A tryptophan sits on a strand of the target, a bacterial glutathione S-transferase, offering a binder both a broad aromatic ring and a backbone that can form hydrogen bonds. The site around it is the subject of this ranked series of nanobody variants. None of these binders has been made or tested, and every structure and outcome is computed.

Target sequence: MLLRIASRDEWARDREAGAIPLDPDGFVHCSDPGTVHLPANRVFPGRHDLVLLVIDPEGLPVLWEPGDGDETGPWFPHVYGPVPADAVVAVQEFTPDTDGVFRPPPVL

Starting nanobody: QLQLVESGGGLVQAGGSLRLSCTASGSTSVMGWFRQGPGKEREFVAVIAVSSSNTYYVDSVKGRFTISRDNAKNTLYLQMNSLKSEDTAVYYCAAEATSNGRLTYWGKGTRVTVSS

Here is the predicted structure of the unmutated complex.
Amino acid sequence: MLLRIASRDEWARDREAGAIPLDPDGFVHCSDPGTVHLPANRVFPGRHDLVLLVIDPEGLPVLWEPGDGDETGPWFPHVYGPVPADAVVAVQEFTPDTDGVFRPPPVL
Amino acid sequence: QLQLVESGGGLVQAGGSLRLSCTASGSTSVMGWFRQGPGKEREFVAVIAVSSSNTYYVDSVKGRFTISRDNAKNTLYLQMNSLKSEDTAVYYCAAEATSNGRLTYWGKGTRVTVSS
């Protein structure tokens, strides 16, 4: 399973459009459950309007690449094409703890 | 360990065609082509998801390049038509093995030079 961080409004638009479009850098950024809190804290600090889109990767063009080019750090799944909305099998709320920090979600 | 071996690179005049091949040593779930031009960062070119045959291309090659796969030979192809000087690069094959969905393997690359 892959996890995509989105705002509720962003997911509403993408679901209506039928797919999650590529991000500006040319792929859809996703994470696994053990690393999703890293981009959440870096890119979306303190946000309370976020959800996790649980994506079935079957048939999707997923390649795992190092974050920021650091091969010694965590690797992240990149989807090199739009993600069909029907590949999203669940939607979970994703909010920071009381200290404002996102932590790894429960095992899915 | 998945091994990927590219071939088919060479020198070609602008407007010409070339076909790259990549043979994988084992079963793959995703295969793709990336390239790195002189003084540039590596960039995505094209990808195929093996089970669905879904393909995706970077905009700069759409209509000129075709990615395909021979499942019986476990071989990925990139047919490159209407080549331009900006297509000059080392082309790398990339793949995710069916047995391990969290690791992408890379070939050593094959050089393509497009002369004007």
């Amino acid at each position: 399973m892959l996890l995509r961080i989105a705002s509720r409004d962003e997911w509403a638009r993408d679901r209506e459009a039928g797919a999650i479009p590529l991000d500006p850098d040319g792929f859809v950024h996703c994470s696994d459950p053990g690393t999703v809190h890293l981009p959440a804290n870096r890119v979306f600090p303190g946000r309370h309007d976020l959800v996790l889109l649980v994506i079935d990767p079957e048939g999707l063009p997923v390649l795992w690449e190092p974050g920021d080019g650091d091969e010694t750090g965590p690797w992240f799944p990149h989807v090199y094409g739009p993600v069909p909305a029907d590949a999203v099998v669940a939607v979970q709320e994703f909010t920071p703890d009381t200290d404002g920090v996102f932590r790894p979600p429960p095992v899915l | 360990q998945l091994q990927l071996v590219e071939s088919g690179g060479g020198l070609v005049q602008a407007g010409g065609s070339l076909r790259l091949s990549c043979t994988a040593s084992g079963s793959t779930s995703v295969m793709g082509w990336f390239r790195q031009g002189p003084g540039k960062e590596r960039e995505f070119v094209a990808v195929i998801a093996v089970s669905s045959s879904n393909t995706y291309y970077v905009d700069s090659v759409k209509g000129r390049f075709t990615i395909s796969r021979d499942n019986a030979k476990n071989t990925l192809y990139l047919q490159m038509n209407s080549l331009k000087s900006e297509d000059t690069a080392v082309y790398y094959c990339a793949a995710e093995a069916t047995s391990n969905g969290r690791l992408t393997y890379w070939g050593k690359g094959t050089r393509v030079t497009v002369s004007s």

Numbering runs sequentially along each chain and follows no antibody scheme. In the starting model, binder residues V30, F34, F44, V47 and A49 cover a patch formed by the target's P61, V62, L63 and Y80, and binder Y56 lies against the neighboring loops. Binder G101, R102 and T104 gather around the tryptophan, target W64, while binder L103 meets target W75. Salt bridges join binder R42 to target E65 and binder R102 to target D32, and binder S52 hydrogen-bonds to the backbone of target G59.

Each mutation is made in the binder and compared with the best design so far, called the working design.

## Variant 1: A49T

The A49T variant's engagement with the target is predicted to intensify. Alanine rests against target P61, and threonine keeps that contact while adding a methyl and a hydroxyl group. Elsewhere, binder V30 leaves target V62, and binder S52 loses both its packing and its hydrogen bond at target G59. The larger side chain may fit more snugly against the proline, though the contacts alone do not explain the gain. A49T enters the working design.

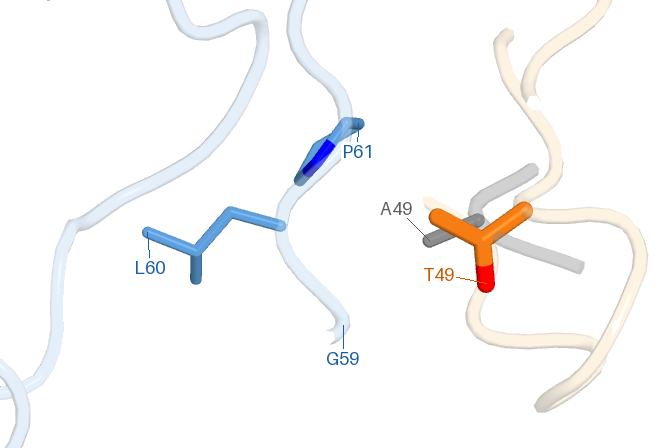
A49T beside target G59, L60 and P61, with the old side chain in gray, the new one in orange and target residues in blue. These views use one predicted model apiece and draw its polar contacts as dashes; the discussion ignores those that don't recur across predictions.

## Variant 2: Y56K

What Y56K produces is much weaker predicted binding. The tyrosine lies across target loop residues L22, Y80, G81 and P82, whereas the lysine variant cannot be placed reliably on the target. A flexible, charged chain is probably a poor substitute for a flat ring on this largely nonpolar surface. Y56 stays.

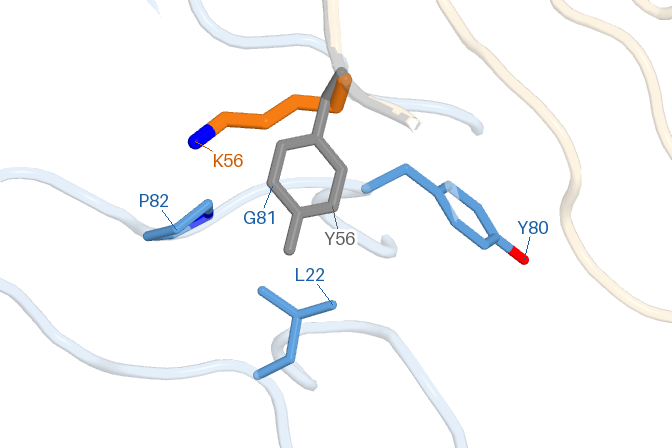
Y56K laid onto the earlier design's pose, with target L22, Y80, G81 and P82.

## Variant 3: T104D

Once T104D is introduced, the binder is expected to hold the target far more loosely. Threonine hydrogen-bonds to the backbone of target W64, and with aspartate no dependable binding arrangement emerges. Aspartate is similar in size but normally cannot donate a hydrogen bond from its side chain, so losing the hydroxyl and placing a charge beside the strand may both cost something. The mutation is set aside.

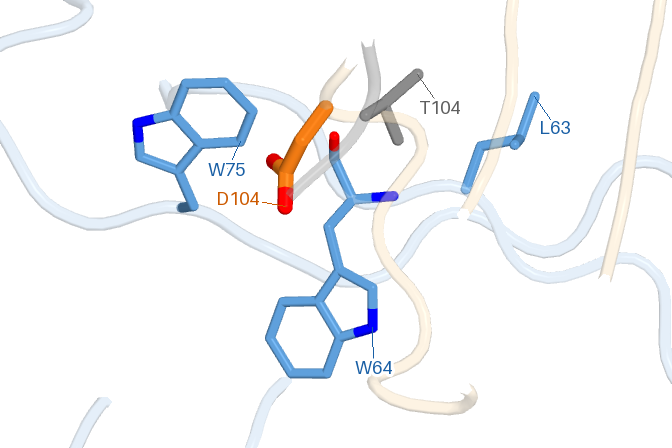
T104D superimposed on the earlier design's pose, near target L63, W64 and W75.

## Variant 4: T104F

The T104F variant's modelled engagement with the target fades sharply. Phenylalanine has no polar group to replace threonine's bond to the target W64 backbone, and the complex is too uncertain for new contacts to be read. Since a neutral replacement also fares badly, charge alone seems unlikely to account for this position's sensitivity. The working design keeps T104.

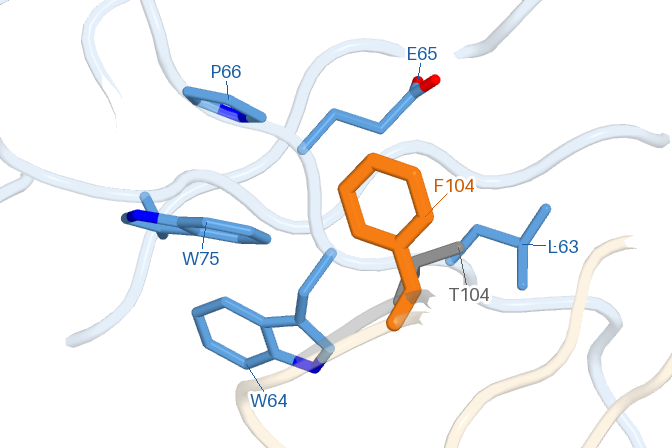
T104F among target L63, W64, E65, P66 and W75.

## Variant 5: T104W

What T104W yields is a large drop in computed binding. The threonine that bonds to the target W64 backbone is gone, and the nanobody's position again becomes uncertain. Tryptophan can donate a hydrogen bond, but its donor lies farther out on a bulky ring and presumably cannot take the hydroxyl's place. The mutation is not kept.

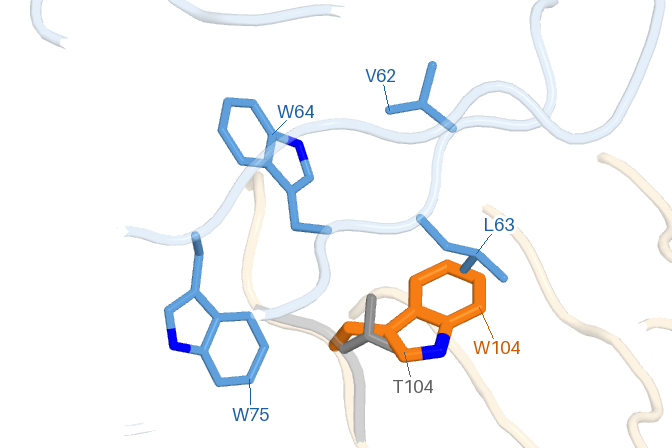
T104W laid onto the earlier design's pose, beside target V62, L63, W64 and W75.

## Variant 6: R102Y

With R102Y in place, the binder is predicted to bind far more loosely. Arginine forms a salt bridge with target D32 while leaning against target W64, and the tyrosine variant has no trustworthy placement. A tyrosine could in principle lie against the tryptophan, but it has no positive charge for the aspartate, which is a plausible source of the loss. R102 remains.

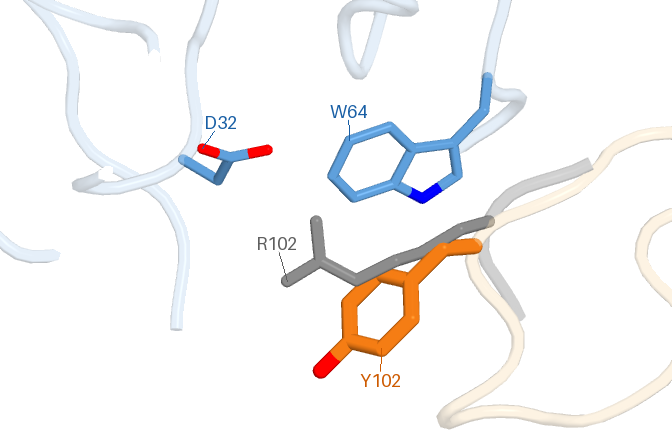
R102Y with target D32 and W64.

## Variant 7: G101P

The G101P variant's computed engagement with the target strengthens. Although G101 makes a backbone hydrogen bond to target W64 in the starting model, it has no persistent target contact in the working design, and neither does proline. Any explanation is therefore indirect. Glycine allows many backbone shapes and proline few, so the mutation may steady the loop that carries binder R102, L103 and T104. G101P joins A49T in the working design.

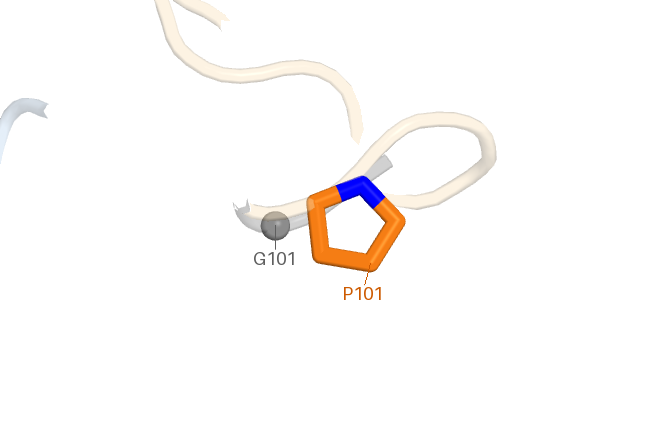
G101P on the binder, with no target residue close enough to be drawn.

## Variant 8: N54R

What N54R produces in the model is weaker binding. In the current working design, N54 hydrogen-bonds to the backbone of target G59. Arginine gives up that bond and only grazes target G59, L60 and P84. The short amide appears well matched to the distance to this loop, while the longer side chain finds no firm partner. N54 is retained.

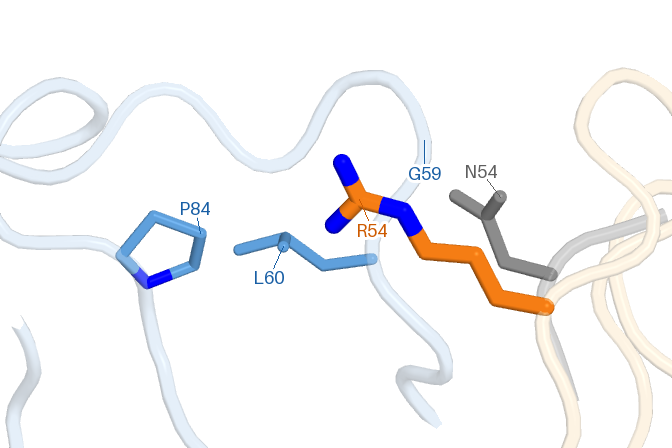
N54R near target G59, L60 and P84.

## Variant 9: R102Y alongside P101

Once R102Y is made in the design that now carries P101, the binder's predicted hold is again far looser. This time the contacts can be read: tyrosine stays against target W64, but the salt bridge to target D32 disappears. Binder P101 gains a backbone hydrogen bond to target W64, and binder Y56 trades target L22 for P61. These gains do not rescue the variant, which suggests that the charge pair is a major part of arginine's contribution. The working design is unchanged.

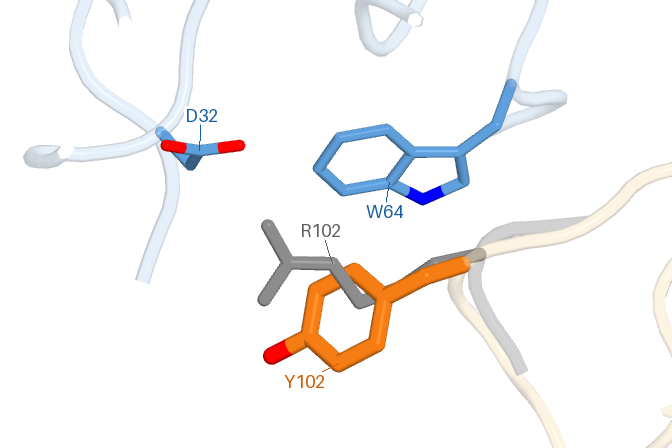
R102Y in the P101 background, beside target D32 and W64.

## Variant 10: Y56R

The Y56R variant's engagement with the target is expected to fall steeply. The ring that covers target L22, Y80, G81 and P82 is removed, and no convincing complex results. Arginine has a flat end group capable of stacking, yet like lysine it is long and positively charged. Together the two results suggest that this patch suits a neutral, more rigid partner. Y56 stays.

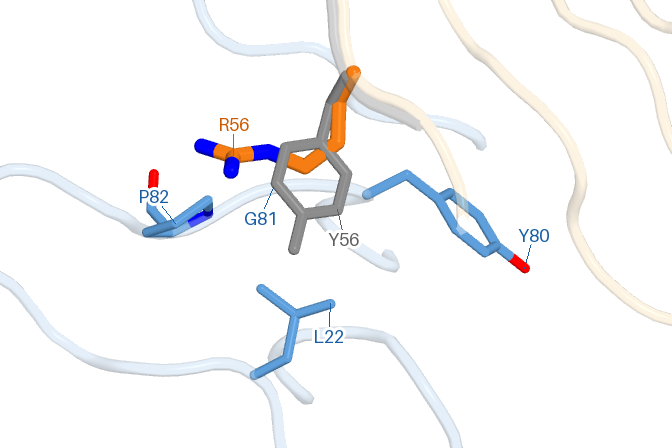
Y56R overlaid on the earlier design's pose, with target L22, Y80, G81 and P82.

## Variant 11: R102P

What R102P brings is much weaker modelled binding. The salt bridge to target D32 is lost, and the close contact with target W64 dwindles to a light touch. Like tyrosine, proline lacks the charge, and it also lacks the reach. Its benefit at position 101 does not transfer, probably because here it replaces a side chain that engages the target directly. The mutation is dropped.

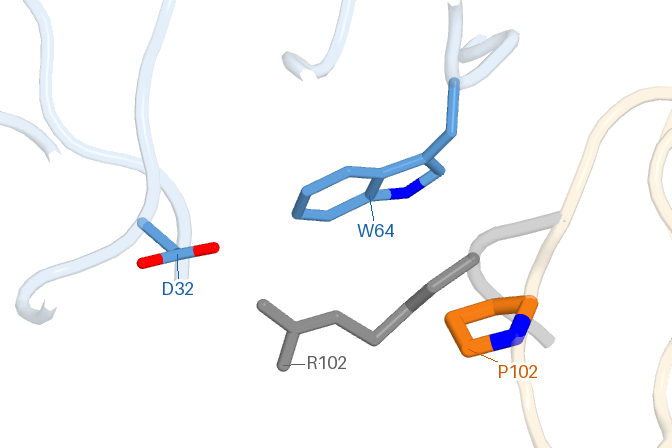
R102P next to target D32 and W64.

## Variant 12: A95L

Once A95L is introduced, the binder is computed to bind more loosely. Alanine only brushes target L63, and leucine does no more despite its size. Meanwhile, the hydrogen bond from binder N54 to the target G59 backbone is lost. The added bulk may shift the binder's loops or its seating without improving the packing. A95 is kept.

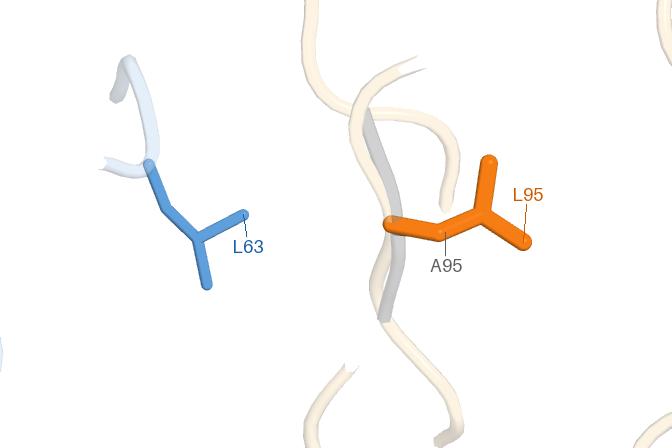
A95L beside target L63.

## Variant 13: T49G

The T49G variant's predicted engagement with the target fades greatly. In the working design, T49 now nestles against both L60 and P61 of the target, while glycine maintains no contact. Removing the side chain probably leaves a gap at this loop and may also make the binder's backbone more mobile. T49 remains.

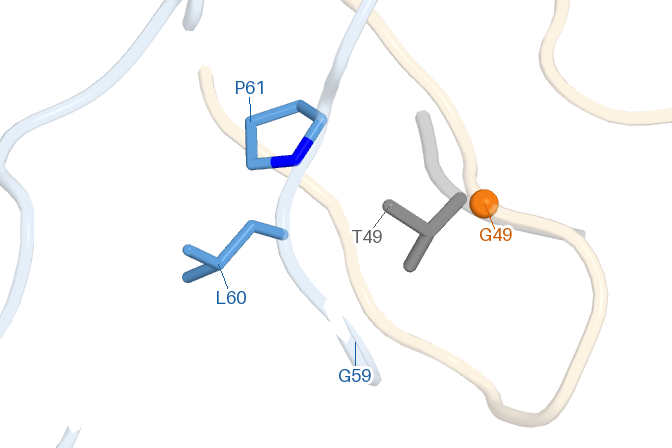
T49G with target G59, L60 and P61.

## Variant 14: Y56I

What Y56I produces is far weaker computed binding. Isoleucine still meets target Y80 and G81 but no longer reaches L22 or P82, and binder N54 loses its bond to the target G59 backbone. Read with the lysine and arginine variants, this suggests that being uncharged and hydrophobic is not enough, and that the span of the tyrosine matters too. The working design keeps Y56.

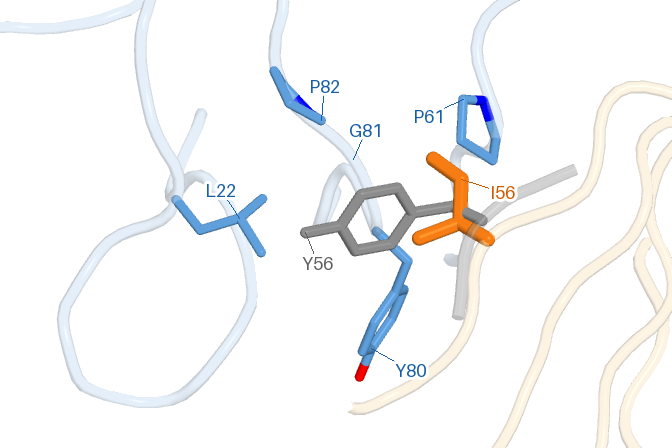
Y56I among target L22, P61, Y80, G81 and P82.

## Variant 15: T49Y

With T49Y in place, the binder is expected to bind much more loosely. Threonine fits against target L60 and P61, whereas the tyrosine variant settles into no reliable position. The ring is probably too large for the space. Since glycine and alanine also rank below threonine, the position seems to favor a compact side chain with a little bulk. T49Y is set aside.

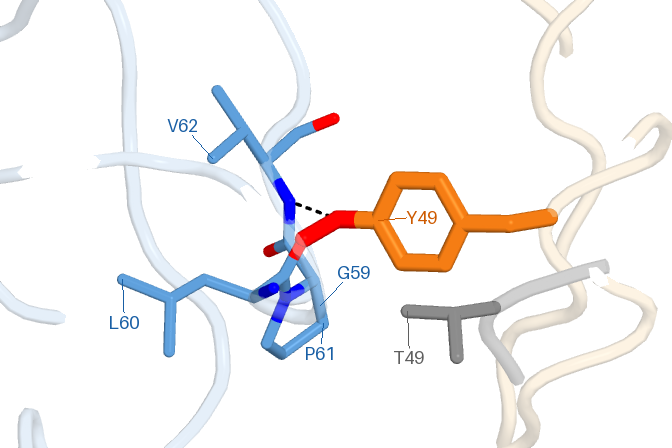
T49Y near target G59, L60, P61 and V62.

## Variant 16: E96D

The E96D variant's engagement with the target is predicted to grow stronger. Glutamate skims target V62, L63 and W64, while aspartate, shorter by one methylene, skims only L63. No new contact accounts for the improvement. One possibility is that the shorter side chain draws its negative charge back from a stretch of strand with no positive partner. E96D is carried forward with A49T and G101P.

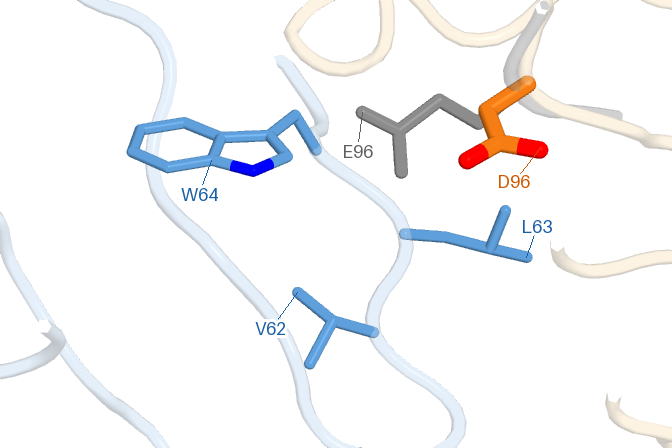
E96D beside target V62, L63 and W64.

## Variant 17: T104Y

What T104Y yields is much weaker predicted binding. Tyrosine spreads over target W64, E65, P66 and W75, and binder T49 regains contact with target L60, but the hydrogen bond to the target W64 backbone is lost. Wider contact does not make a better design here. As with aspartate, phenylalanine and tryptophan, the likely problem is the absence of a hydroxyl held close to the binder's main chain. T104 stays.

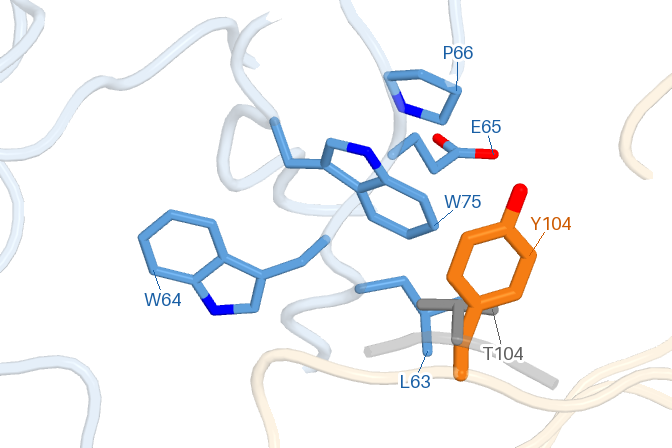
T104Y among target L63, W64, E65, P66 and W75.

## The resulting design

The best design of the series carries A49T, G101P and E96D. It ranks far above the start in predicted binding, and its interface is modelled with confidence.

Final nanobody: QLQLVESGGGLVQAGGSLRLSCTASGSTSVMGWFRQGPGKEREFVAVITVSSSNTYYVDSVKGRFTISRDNAKNTLYLQMNSLKSEDTAVYYCAADATSNPRLTYWGKGTRVTVSS

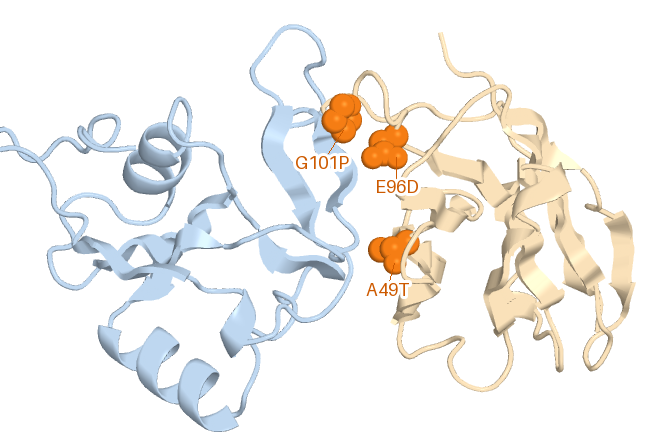
The whole final complex, with the target in pale blue, the binder in pale orange and the side chains changed by A49T, E96D and G101P as orange spheres.

## What this target wants from a binder

The predictions favor a largely nonpolar face held in place by well-positioned polar groups. Binder V30, F34, F44 and V47 cover the target's P61, L63 and Y80, and binder L103 meets target W75, although no variant probes these positions. The starting salt bridge between binder R42 and target E65 is absent from the final interface and appears dispensable.

The clearest preferences are for tyrosine at binder position 56, spanning target L22, Y80, G81 and P82, for arginine at 102, pairing with target D32 while lying against W64, and for threonine at 104, bonding to the target W64 backbone. A compact threonine at 49 suits target P61, and a short amide at 54 suits the target G59 backbone. At binder positions with little direct contact, the models favor proline at 101, aspartate over glutamate at 96, and alanine over leucine at 95.

The predictions argue against charged or aliphatic replacements at 56, loss of the positive charge at 102, and acidic or aromatic residues at 104. They also disfavor arginine at 54, and either glycine or a large ring at 49. On this surface, added contact is not expected to make up for a lost backbone hydrogen bond at 104 or a lost salt bridge at 102.